The target is a DUF4258 domain-containing protein from the DPANN group, or possibly one domain of it: MDVSEALSIIKRGLKKEIVESKHFLDQCRDRNLEPASVREVLINNDLLGILEQDTDLYKILFFYEQRKDLNIILKILPDKRLRLVTLFPCYSERRKR

The starting binder is a nanobody (VHH) of 126 residues: QVQLVESGGGLVQAGGSLRLSCAASGNISSIIQMGWYRQTPGSQRELVATINLRSSGYAGNTNYVDSVKGRFTISGDNAKNTVYLQMSSLKPEDTAVYYCNLWQVDRRTFEVEFYWGQGTQVTVSS

Structure prediction before any mutation:
Amino acid sequence: MDVSEALSIIKRGLKKEIVESKHFLDQCRDRNLEPASVREVLINNDLLGILEQDTDLYKILFFYEQRKDLNIILKILPDKRLRLVTLFPCYSERRKR
Amino acid sequence: QVQLVESGGGLVQAGGSLRLSCAASGNISSIIQMGWYRQTPGSQRELVATINLRSSGYAGNTNYVDSVKGRFTISGDNAKNTVYLQMSSLKPEDTAVYYCNLWQVDRRTFEVEFYWGQGTQVTVSS
């Protein structure tokens, strides 16, 4: 699946019922992030990057707050719903400002 | 099951260098990150360096604890599922057991899995 098609499916899937894994929820809790707030950011903003990690498994880089970029790993399910697998900070060099 | 095989630890004089290696084998799936942690007796395991494997399209994806910046370099060989820690300008406070870490997403279950190596001792004498 090409990246453009995947992005379209992901954006639509974020507006449907989502499967949230335990690990994703634990990462949100440990970082004082509300899962609903993460979803709203993903829906309403352009993504900084998208990378296919494996078949139907995507790593998405997105801006959450000033000086904080986050990665989310998600799976596109056969029915086109999304499973949110995990979330973690971007440790790479900040985008040059 | 993933196995992590660490090598390269040992005894070295202050100011010296060591290169640690960690190779992942077994049921490799979607590796997200590998890294190095260290621990001294009576302390919690401390992050040293991590690298996000298979992050093509992102600017460099390494992270270091402040105390090793400029002295340690993490690198990876994606084809071999191996990471390295080049340690230079070693100090006595770098003495610790160094553990390799890997986390991945199982491509069948889509659950996160964490694996640790058994550790390799690094001892820096003054």

The site centers on the target's strands, including Leu48 to Asp54, Leu57, Lys59, Ile73, Lys75, Arg83 and Phe88, with helical residues such as Val3 and His23 and several loop residues alongside. Numbering is sequential along each chain and follows no antibody scheme. All structures and changes in binding described here are computed, not measured. Each design is compared with the baseline, the best design so far. At first this is the starting nanobody, which the model cannot place reliably on the target.

With Leu53→Gly in CDR2 and Glu111→Gly in CDR3, the nanobody is predicted to be a poorer binder than the baseline. Glycine removes the side chains and loosens the backbone, but neither design has a dependable pose, so contacts cannot explain the result.

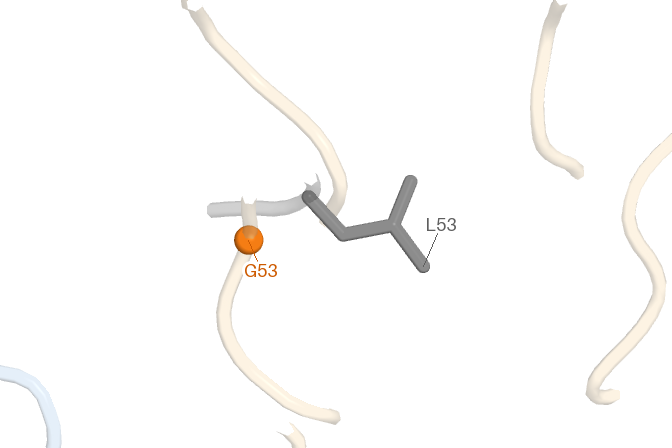
Leu53→Gly, with no target residue near enough to draw; in the close-ups, old side chains are gray, new ones orange and target residues blue. These views use one predicted model apiece and draw its polar contacts as dashes; the text counts only contacts that most of the models share.

In the model, Ile31→Phe in CDR1 together with Phe114→Lys in CDR3 appears to compromise binding. One loop gains an aromatic ring and the other trades a ring for a positive charge. The placement remains uncertain and offers no explanation.

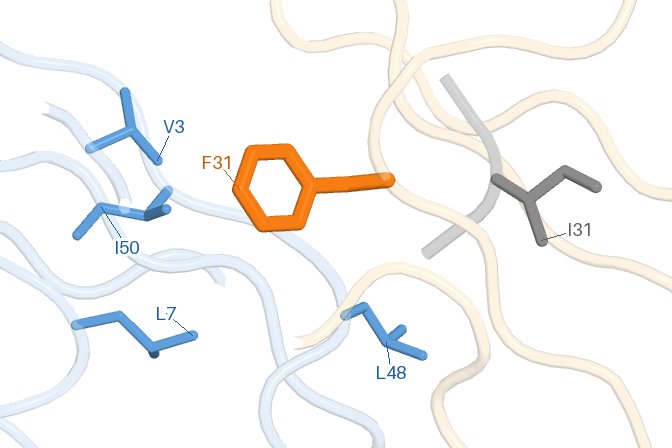
Ile31→Phe, with the old binder laid onto the new pose, near target Val3, Leu7, Leu48 and Ile50.

The binder is changed by Ser56→Ile in CDR2 and Trp103→Met in CDR3, and predicted binding improves. A credible pose now emerges, with Met103 resting against the target's Phe88, while Ile56 makes no consistent contact. A slim, flexible methionine may fit beside that ring more easily than tryptophan, although neither substitution is tested alone. Both enter the baseline.

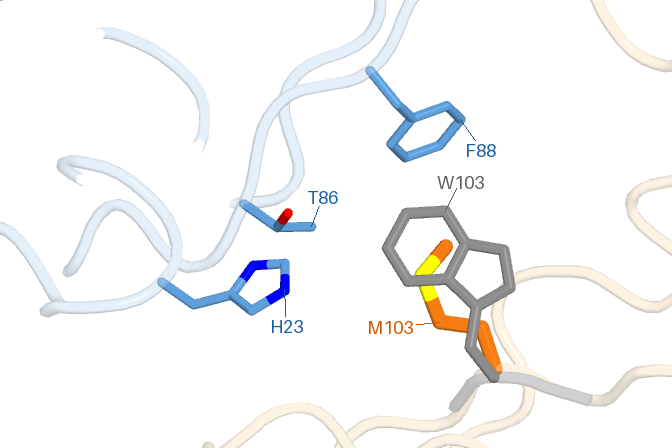
Trp103→Met beside target His23, Thr86 and Phe88.

Asn52→Tyr in CDR2 and Arg107→Lys in CDR3 give what is expected to be a far poorer binder. In the baseline, Asn52 hydrogen-bonds to the target's Gln53, and Arg107 forms a salt bridge with the target's Asp54. The variant has no reliable pose. Tyrosine may be too bulky, or lysine may lack the reach and hydrogen-bonding geometry of arginine.

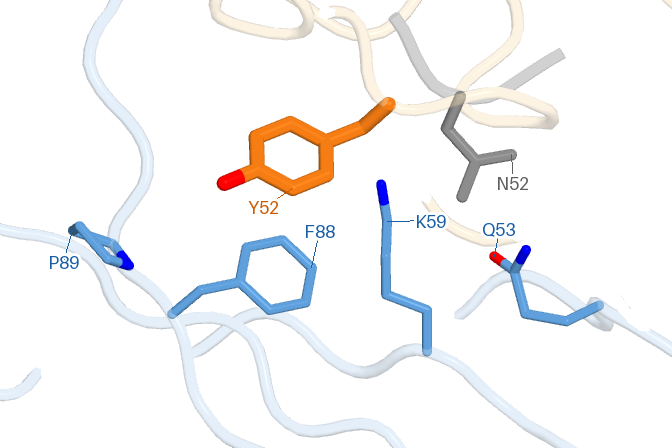
Asn52→Tyr among target Gln53, Lys59, Phe88 and Pro89.

According to the prediction, Phe114→Asp in CDR3 weakens binding. The phenylalanine lies against the target's His23, which the short aspartate only grazes. The cost could come from introducing a negative charge, from losing the ring in this particular pose, or from both.

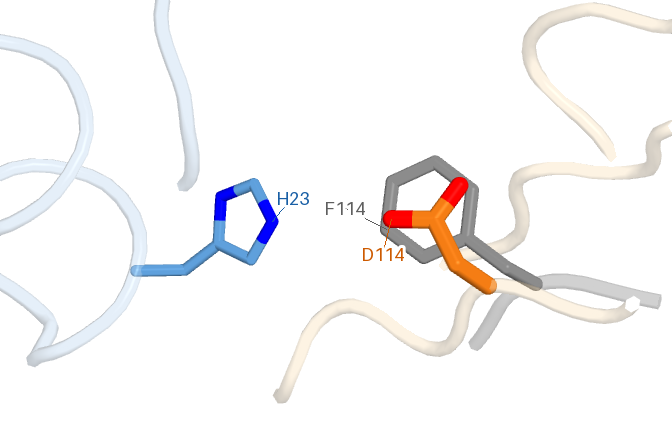
Phe114→Asp next to target His23.

The next design carries Ile32→Ser in CDR1, and predicted binding falls sharply. Ile32 nestles among the target's Gln53, Ile73 and Phe88, and with serine the model no longer settles on a pose. Since this is the only substitution, it suggests that the patch needs a sizable nonpolar side chain.

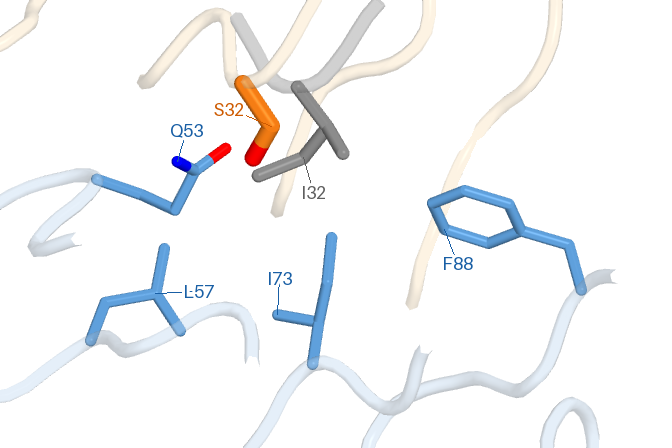
Ile32→Ser among target Gln53, Leu57, Ile73 and Phe88.

With Arg107→Lys and Val112→Ser, both in CDR3, the nanobody is likely a far poorer binder in the model. The baseline pairs Arg107 with the target's Asp54 and sets Val112 against the target's His23 and Thr86. The pose again becomes unreliable. Lys107 is shared with an earlier design that fared similarly, which casts suspicion on it, but the loss of valine's nonpolar surface could also be responsible.

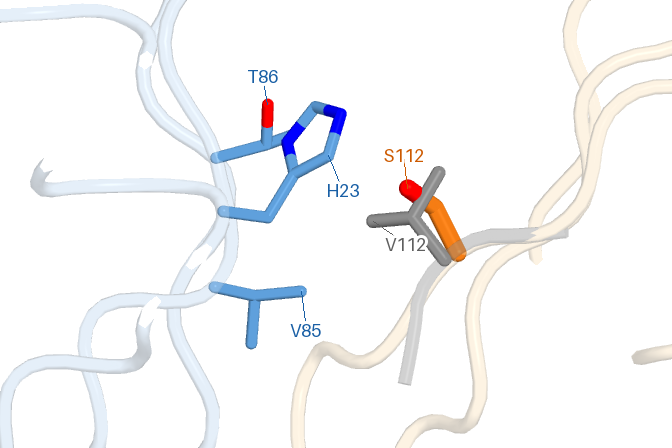
Val112→Ser, with the variant laid onto the earlier pose, near target His23, Val85 and Thr86.

In the calculation, Ser55→Gly in CDR2 with Phe110→Asp in CDR3 appears to boost binding greatly. Phe110 lies against the target's Lys75 and Arg83, both positively charged. Asp110 keeps the contact with that lysine and adds a salt bridge to it, along with a backbone hydrogen bond to the arginine. Gly55 only brushes the target's Leu51 and Glu52, where serine leaned on the leucine.

The pose also shifts. Binder Tyr58 gains a backbone-to-backbone hydrogen bond with target Ile50, binder Asn52 moves from target Gln53 to Leu51 and Lys59, and binder Val105 leaves target Val85. Charge pairing is an attractive explanation, but glycine may help by letting CDR2 rearrange. Both substitutions are carried forward.

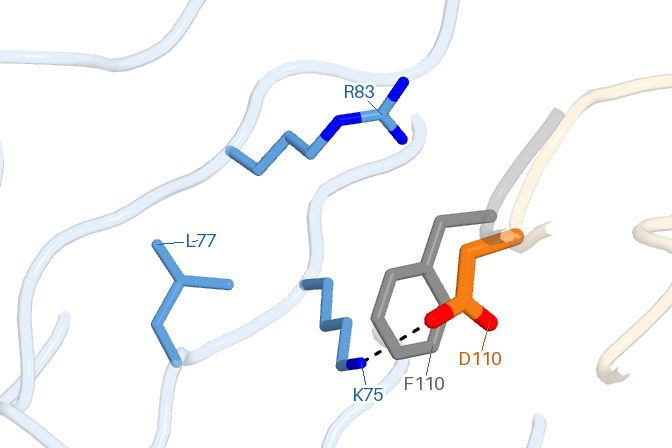
Phe110→Asp beside target Lys75, Leu77 and Arg83.

The binder is changed by Gln33→Asp in CDR1, and a large enhancement of binding is predicted. Glutamine makes only glancing contact with the target's Lys59 and Phe88, whereas aspartate forms a salt bridge with the lysine. Binder Asn52 releases that lysine and returns to target Gln53, while binder Tyr58 loses contact with target Gly49. The gain belongs to this substitution alone, probably because it gives the lysine an oppositely charged partner. Asp33 joins the baseline.

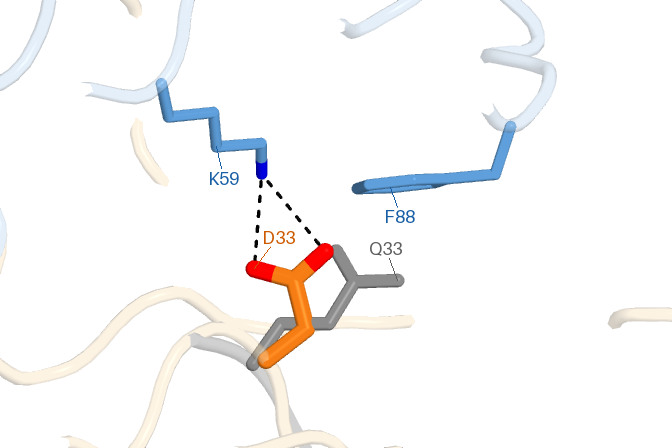
Gln33→Asp near target Lys59 and Phe88.

Ile32→Val in CDR1 and Gly55→Lys in CDR2 yield a far poorer predicted binder. Valine, just one carbon smaller, fails to hold isoleucine's contacts with the target's Gln53 and Ile73. Lys55 reaches the target's Leu51, but the backbone hydrogen bonds from binder Ile56 to target Glu52 and from binder Tyr58 to target Ile50 disappear. The result agrees with a need for bulk at position 32, though lysine may also disturb CDR2.

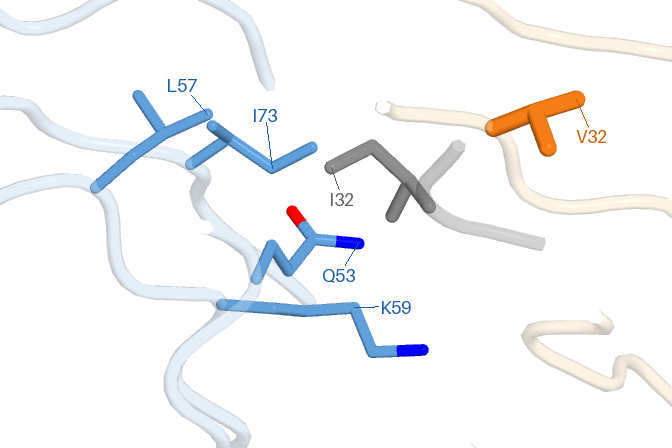
Ile32→Val among target Gln53, Leu57, Lys59 and Ile73.

In the model, Ser30→Asp in CDR1 with Asp110→Ser in CDR3 severely compromises binding. Ser30 hydrogen-bonds to the target's Asp54, and aspartate instead puts two negative charges close together. Ser110 retains the backbone hydrogen bond to the target's Arg83, but its link to the target's Lys75 drops from a salt bridge to a hydrogen bond. Both changes look electrostatically unfavorable, and their shares cannot be separated.

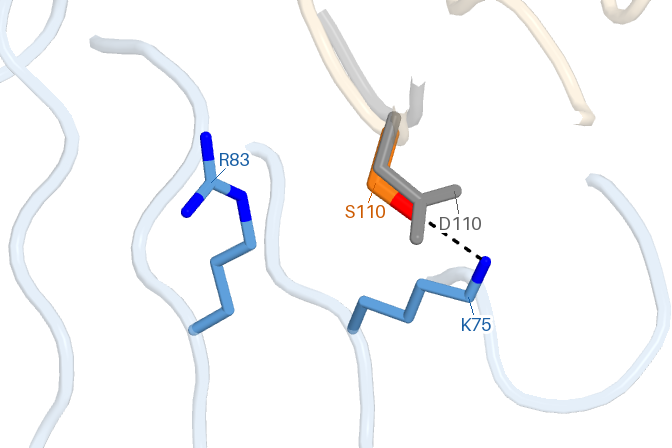
Asp110→Ser beside target Lys75 and Arg83.

CDR2 receives Asn52→His and Tyr58→Met, and the predicted consequence is a large impairment. His52 bonds to the target's Lys59 in place of asparagine's contacts with the target's Leu51 and Gln53. Met58 keeps none of tyrosine's contacts with the target's Val3 and Ile50, and neighboring binder Ala59 loses target Gly49 and Leu51. Either substitution may unseat the loop from this strand.

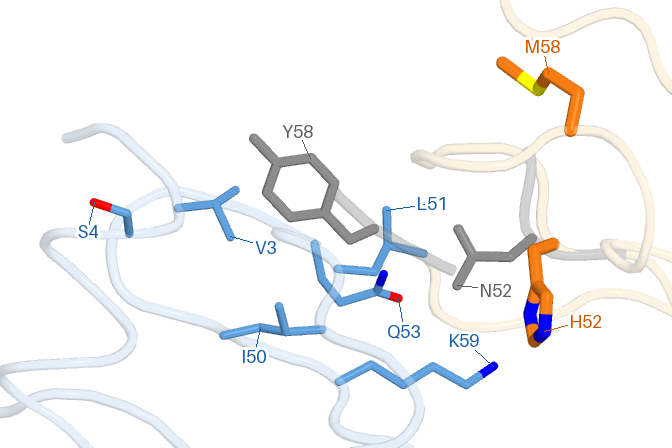
Asn52→His and Tyr58→Met with target Val3, Ile50, Leu51, Gln53 and Lys59.

With Ser30→Gly in CDR1 and Gly57→Glu in CDR2, the nanobody is expected to bind less well than the baseline. Glycine has no hydroxyl to offer the target's Asp54, and Glu57 finds no lasting partner where glycine skimmed the target's Val3, Ile50 and Leu51. Other contacts are both gained and lost. The missing hydrogen bond at position 30 is a plausible cause, but it is not isolated.

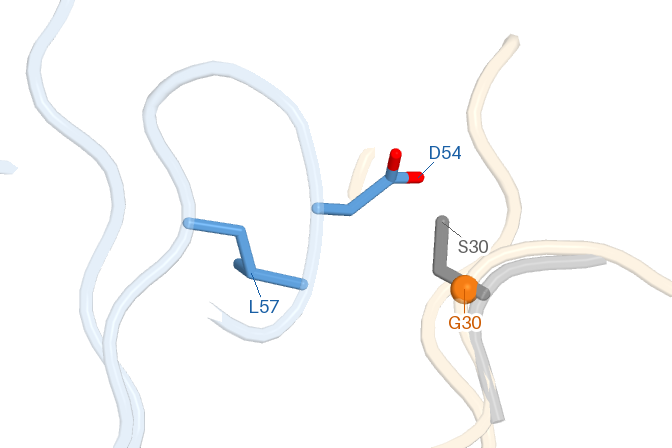
Ser30→Gly near target Asp54 and Leu57.

According to the prediction, Ile56→Tyr and Gly57→Asp in CDR2 are roughly neutral together. Neither new residue holds on to the target, and the binder's backbone hydrogen bonds to target Glu52 and Ile50 are lost. Meanwhile binder Arg54 engages target Gln53 and binder Tyr58 moves onto target Leu51, perhaps in compensation. Those backbone bonds therefore seem dispensable. The baseline stays as it is.

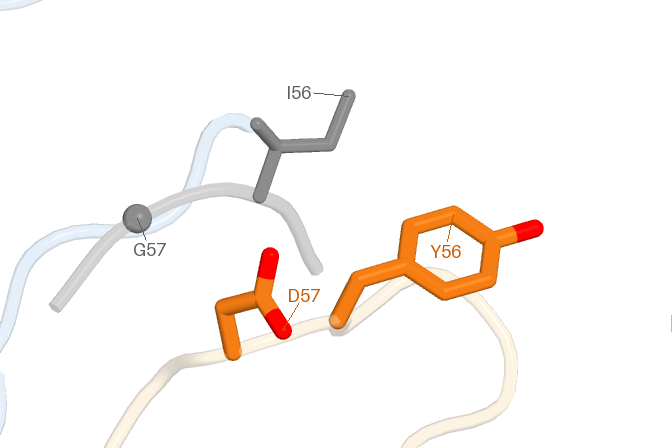
Ile56→Tyr and Gly57→Asp, with the old binder laid onto the new pose and no target residue near enough to draw.

The binder is changed by Phe114→Asn in CDR3, with essentially no net effect on predicted binding. Contact with the target's His23 is lost, so the ring appears unnecessary in this baseline. The earlier penalty for aspartate may reflect its charge, or the different baseline in which it was tried. Phenylalanine is retained.

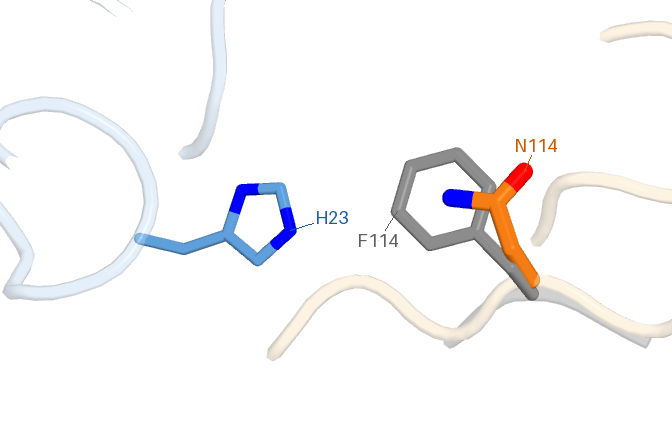
Phe114→Asn next to target His23.

Ile31→Pro and Asp33→Arg in CDR1 give a far poorer predicted binder. Ile31 has only slight contact with the target's Gln53, while Asp33 makes the salt bridge to the target's Lys59. The variant cannot be placed with confidence. Arginine would face the lysine with a like charge, and proline may additionally distort the loop.

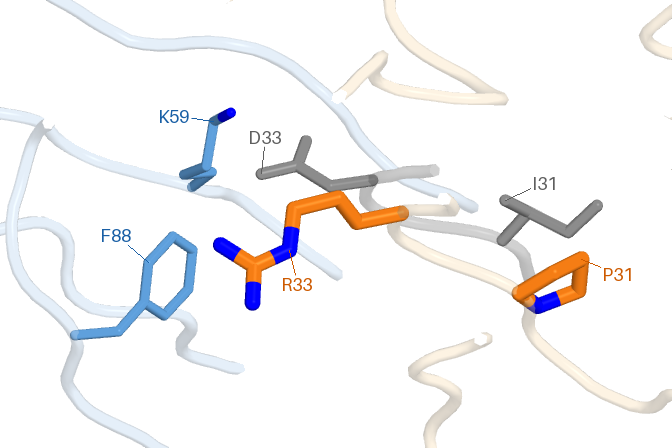
Asp33→Arg and Ile31→Pro near target Lys59 and Phe88.

In the calculation, Ile56→Met in CDR2 appears to be neutral. The pose shifts, and the backbone hydrogen bonds from binder residues 56 and 58 to target Glu52 and Ile50 are lost. Binder Tyr58 finds target Leu51, and framework Asn63 bonds to the backbone of target Ser92. Position 56 again seems tolerant, and the baseline is unchanged.

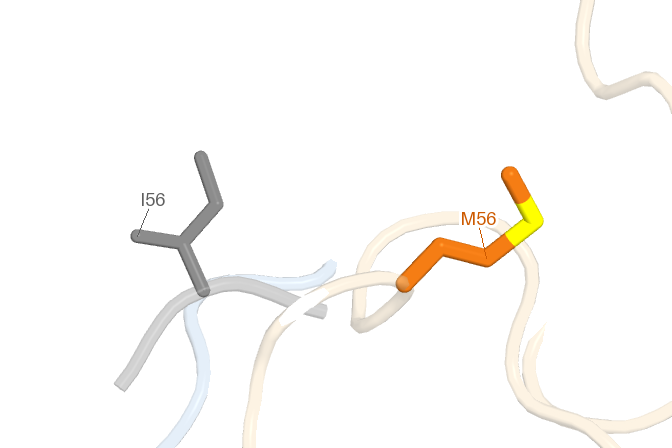
Ile56→Met, with the old binder laid onto the new pose and no target residue near enough to draw.

The binder is changed by Asn52→Trp in CDR2 and Val105→Ile in CDR3, and predicted binding is greatly impaired. Trp52 lies against the target's Leu51 and Lys59 but lacks asparagine's hydrogen bond to the target's Gln53. Ile105 adds the target's Ile73 and Val85 to valine's contact with the target's Leu57. The pose shifts, and binder Ile32 trades target Gln53 for Phe88. More contact is no guarantee of a better fit, and either larger side chain may crowd the interface.

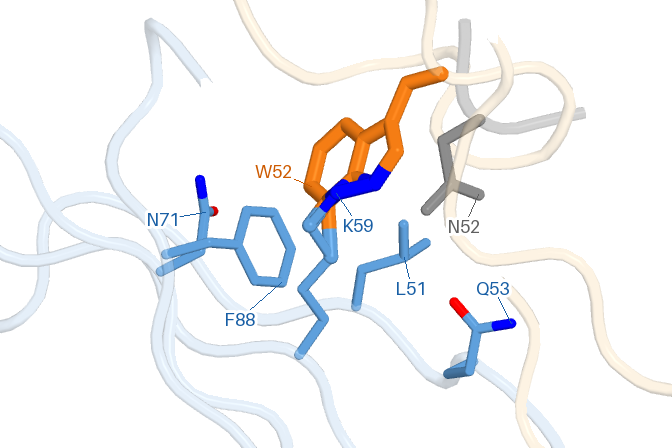
Asn52→Trp among target Leu51, Gln53, Lys59, Asn71 and Phe88.

With Arg54→Tyr and Gly57→Ser in CDR2, the nanobody is predicted to be a poorer binder than the baseline. Both positions touch the target only lightly before and after, near its Glu52 and Leu51 respectively. Binder Tyr58 loses target Val3 and Ile50, and binder Ala59 loses target Gly49. Similar losses occur in neutral designs, so the contacts do not explain the decline well.

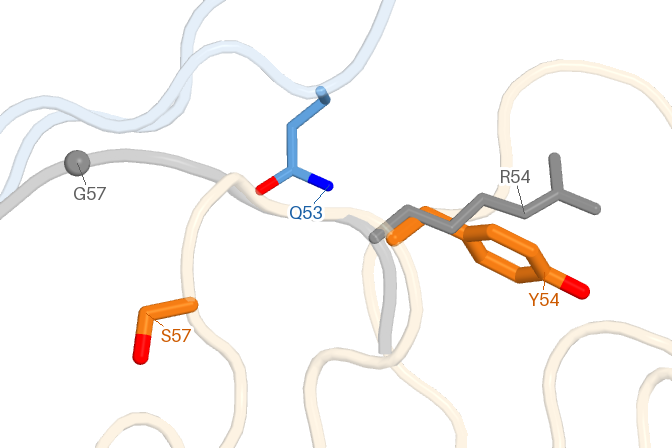
Gly57→Ser and Arg54→Tyr, with the old binder laid onto the new pose, near target Gln53.

The best design combines Gln33→Asp, Ser55→Gly, Ser56→Ile, Trp103→Met and Phe110→Asp. It has a confidently modelled interface and is predicted to bind far better than the starting nanobody.

Its sequence is: QVQLVESGGGLVQAGGSLRLSCAASGNISSIIDMGWYRQTPGSQRELVATINLRGIGYAGNTNYVDSVKGRFTISGDNAKNTVYLQMSSLKPEDTAVYYCNLMQVDRRTDEVEFYWGQGTQVTVSS

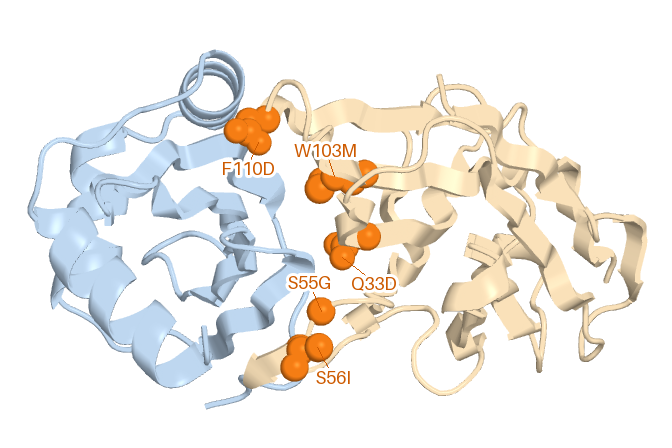
The final complex, with the target pale blue, the binder pale orange and side chains that differ from the start shown as orange spheres.

For this target, the predictions favor charges matched to their neighbors around a nonpolar center. The clearest case is binder Asp33 opposite target Lys59. Binder Asp110 and Glu111 likewise pair with target Lys75 and Arg83, while target Asp54 takes a salt bridge from binder Arg107 and a hydrogen bond from binder Ser30. In the center, the binder's full-sized Ile32 meets target Gln53 and Ile73, its flexible Met103 meets target Phe88, and its Val105 and Val112 cover target Leu57, His23 and Thr86. Along the target strand from Gly49 to Gln53, the favored CDR2 has a small, polar Asn52, a compact Gly55 and an aromatic Tyr58. Binder position 56 accepts other large side chains, and position 114 accepts an uncharged asparagine.

The predictions argue against shrinking binder residue 32 and, in the one baseline tested, against aspartate at 114. With less certainty, because the evidence comes from paired substitutions, they also disfavor a bulky ring at 52, lysine at 107, loss of the negative charge at 110, and any charge at 30 or 33 that matches the target charge it faces.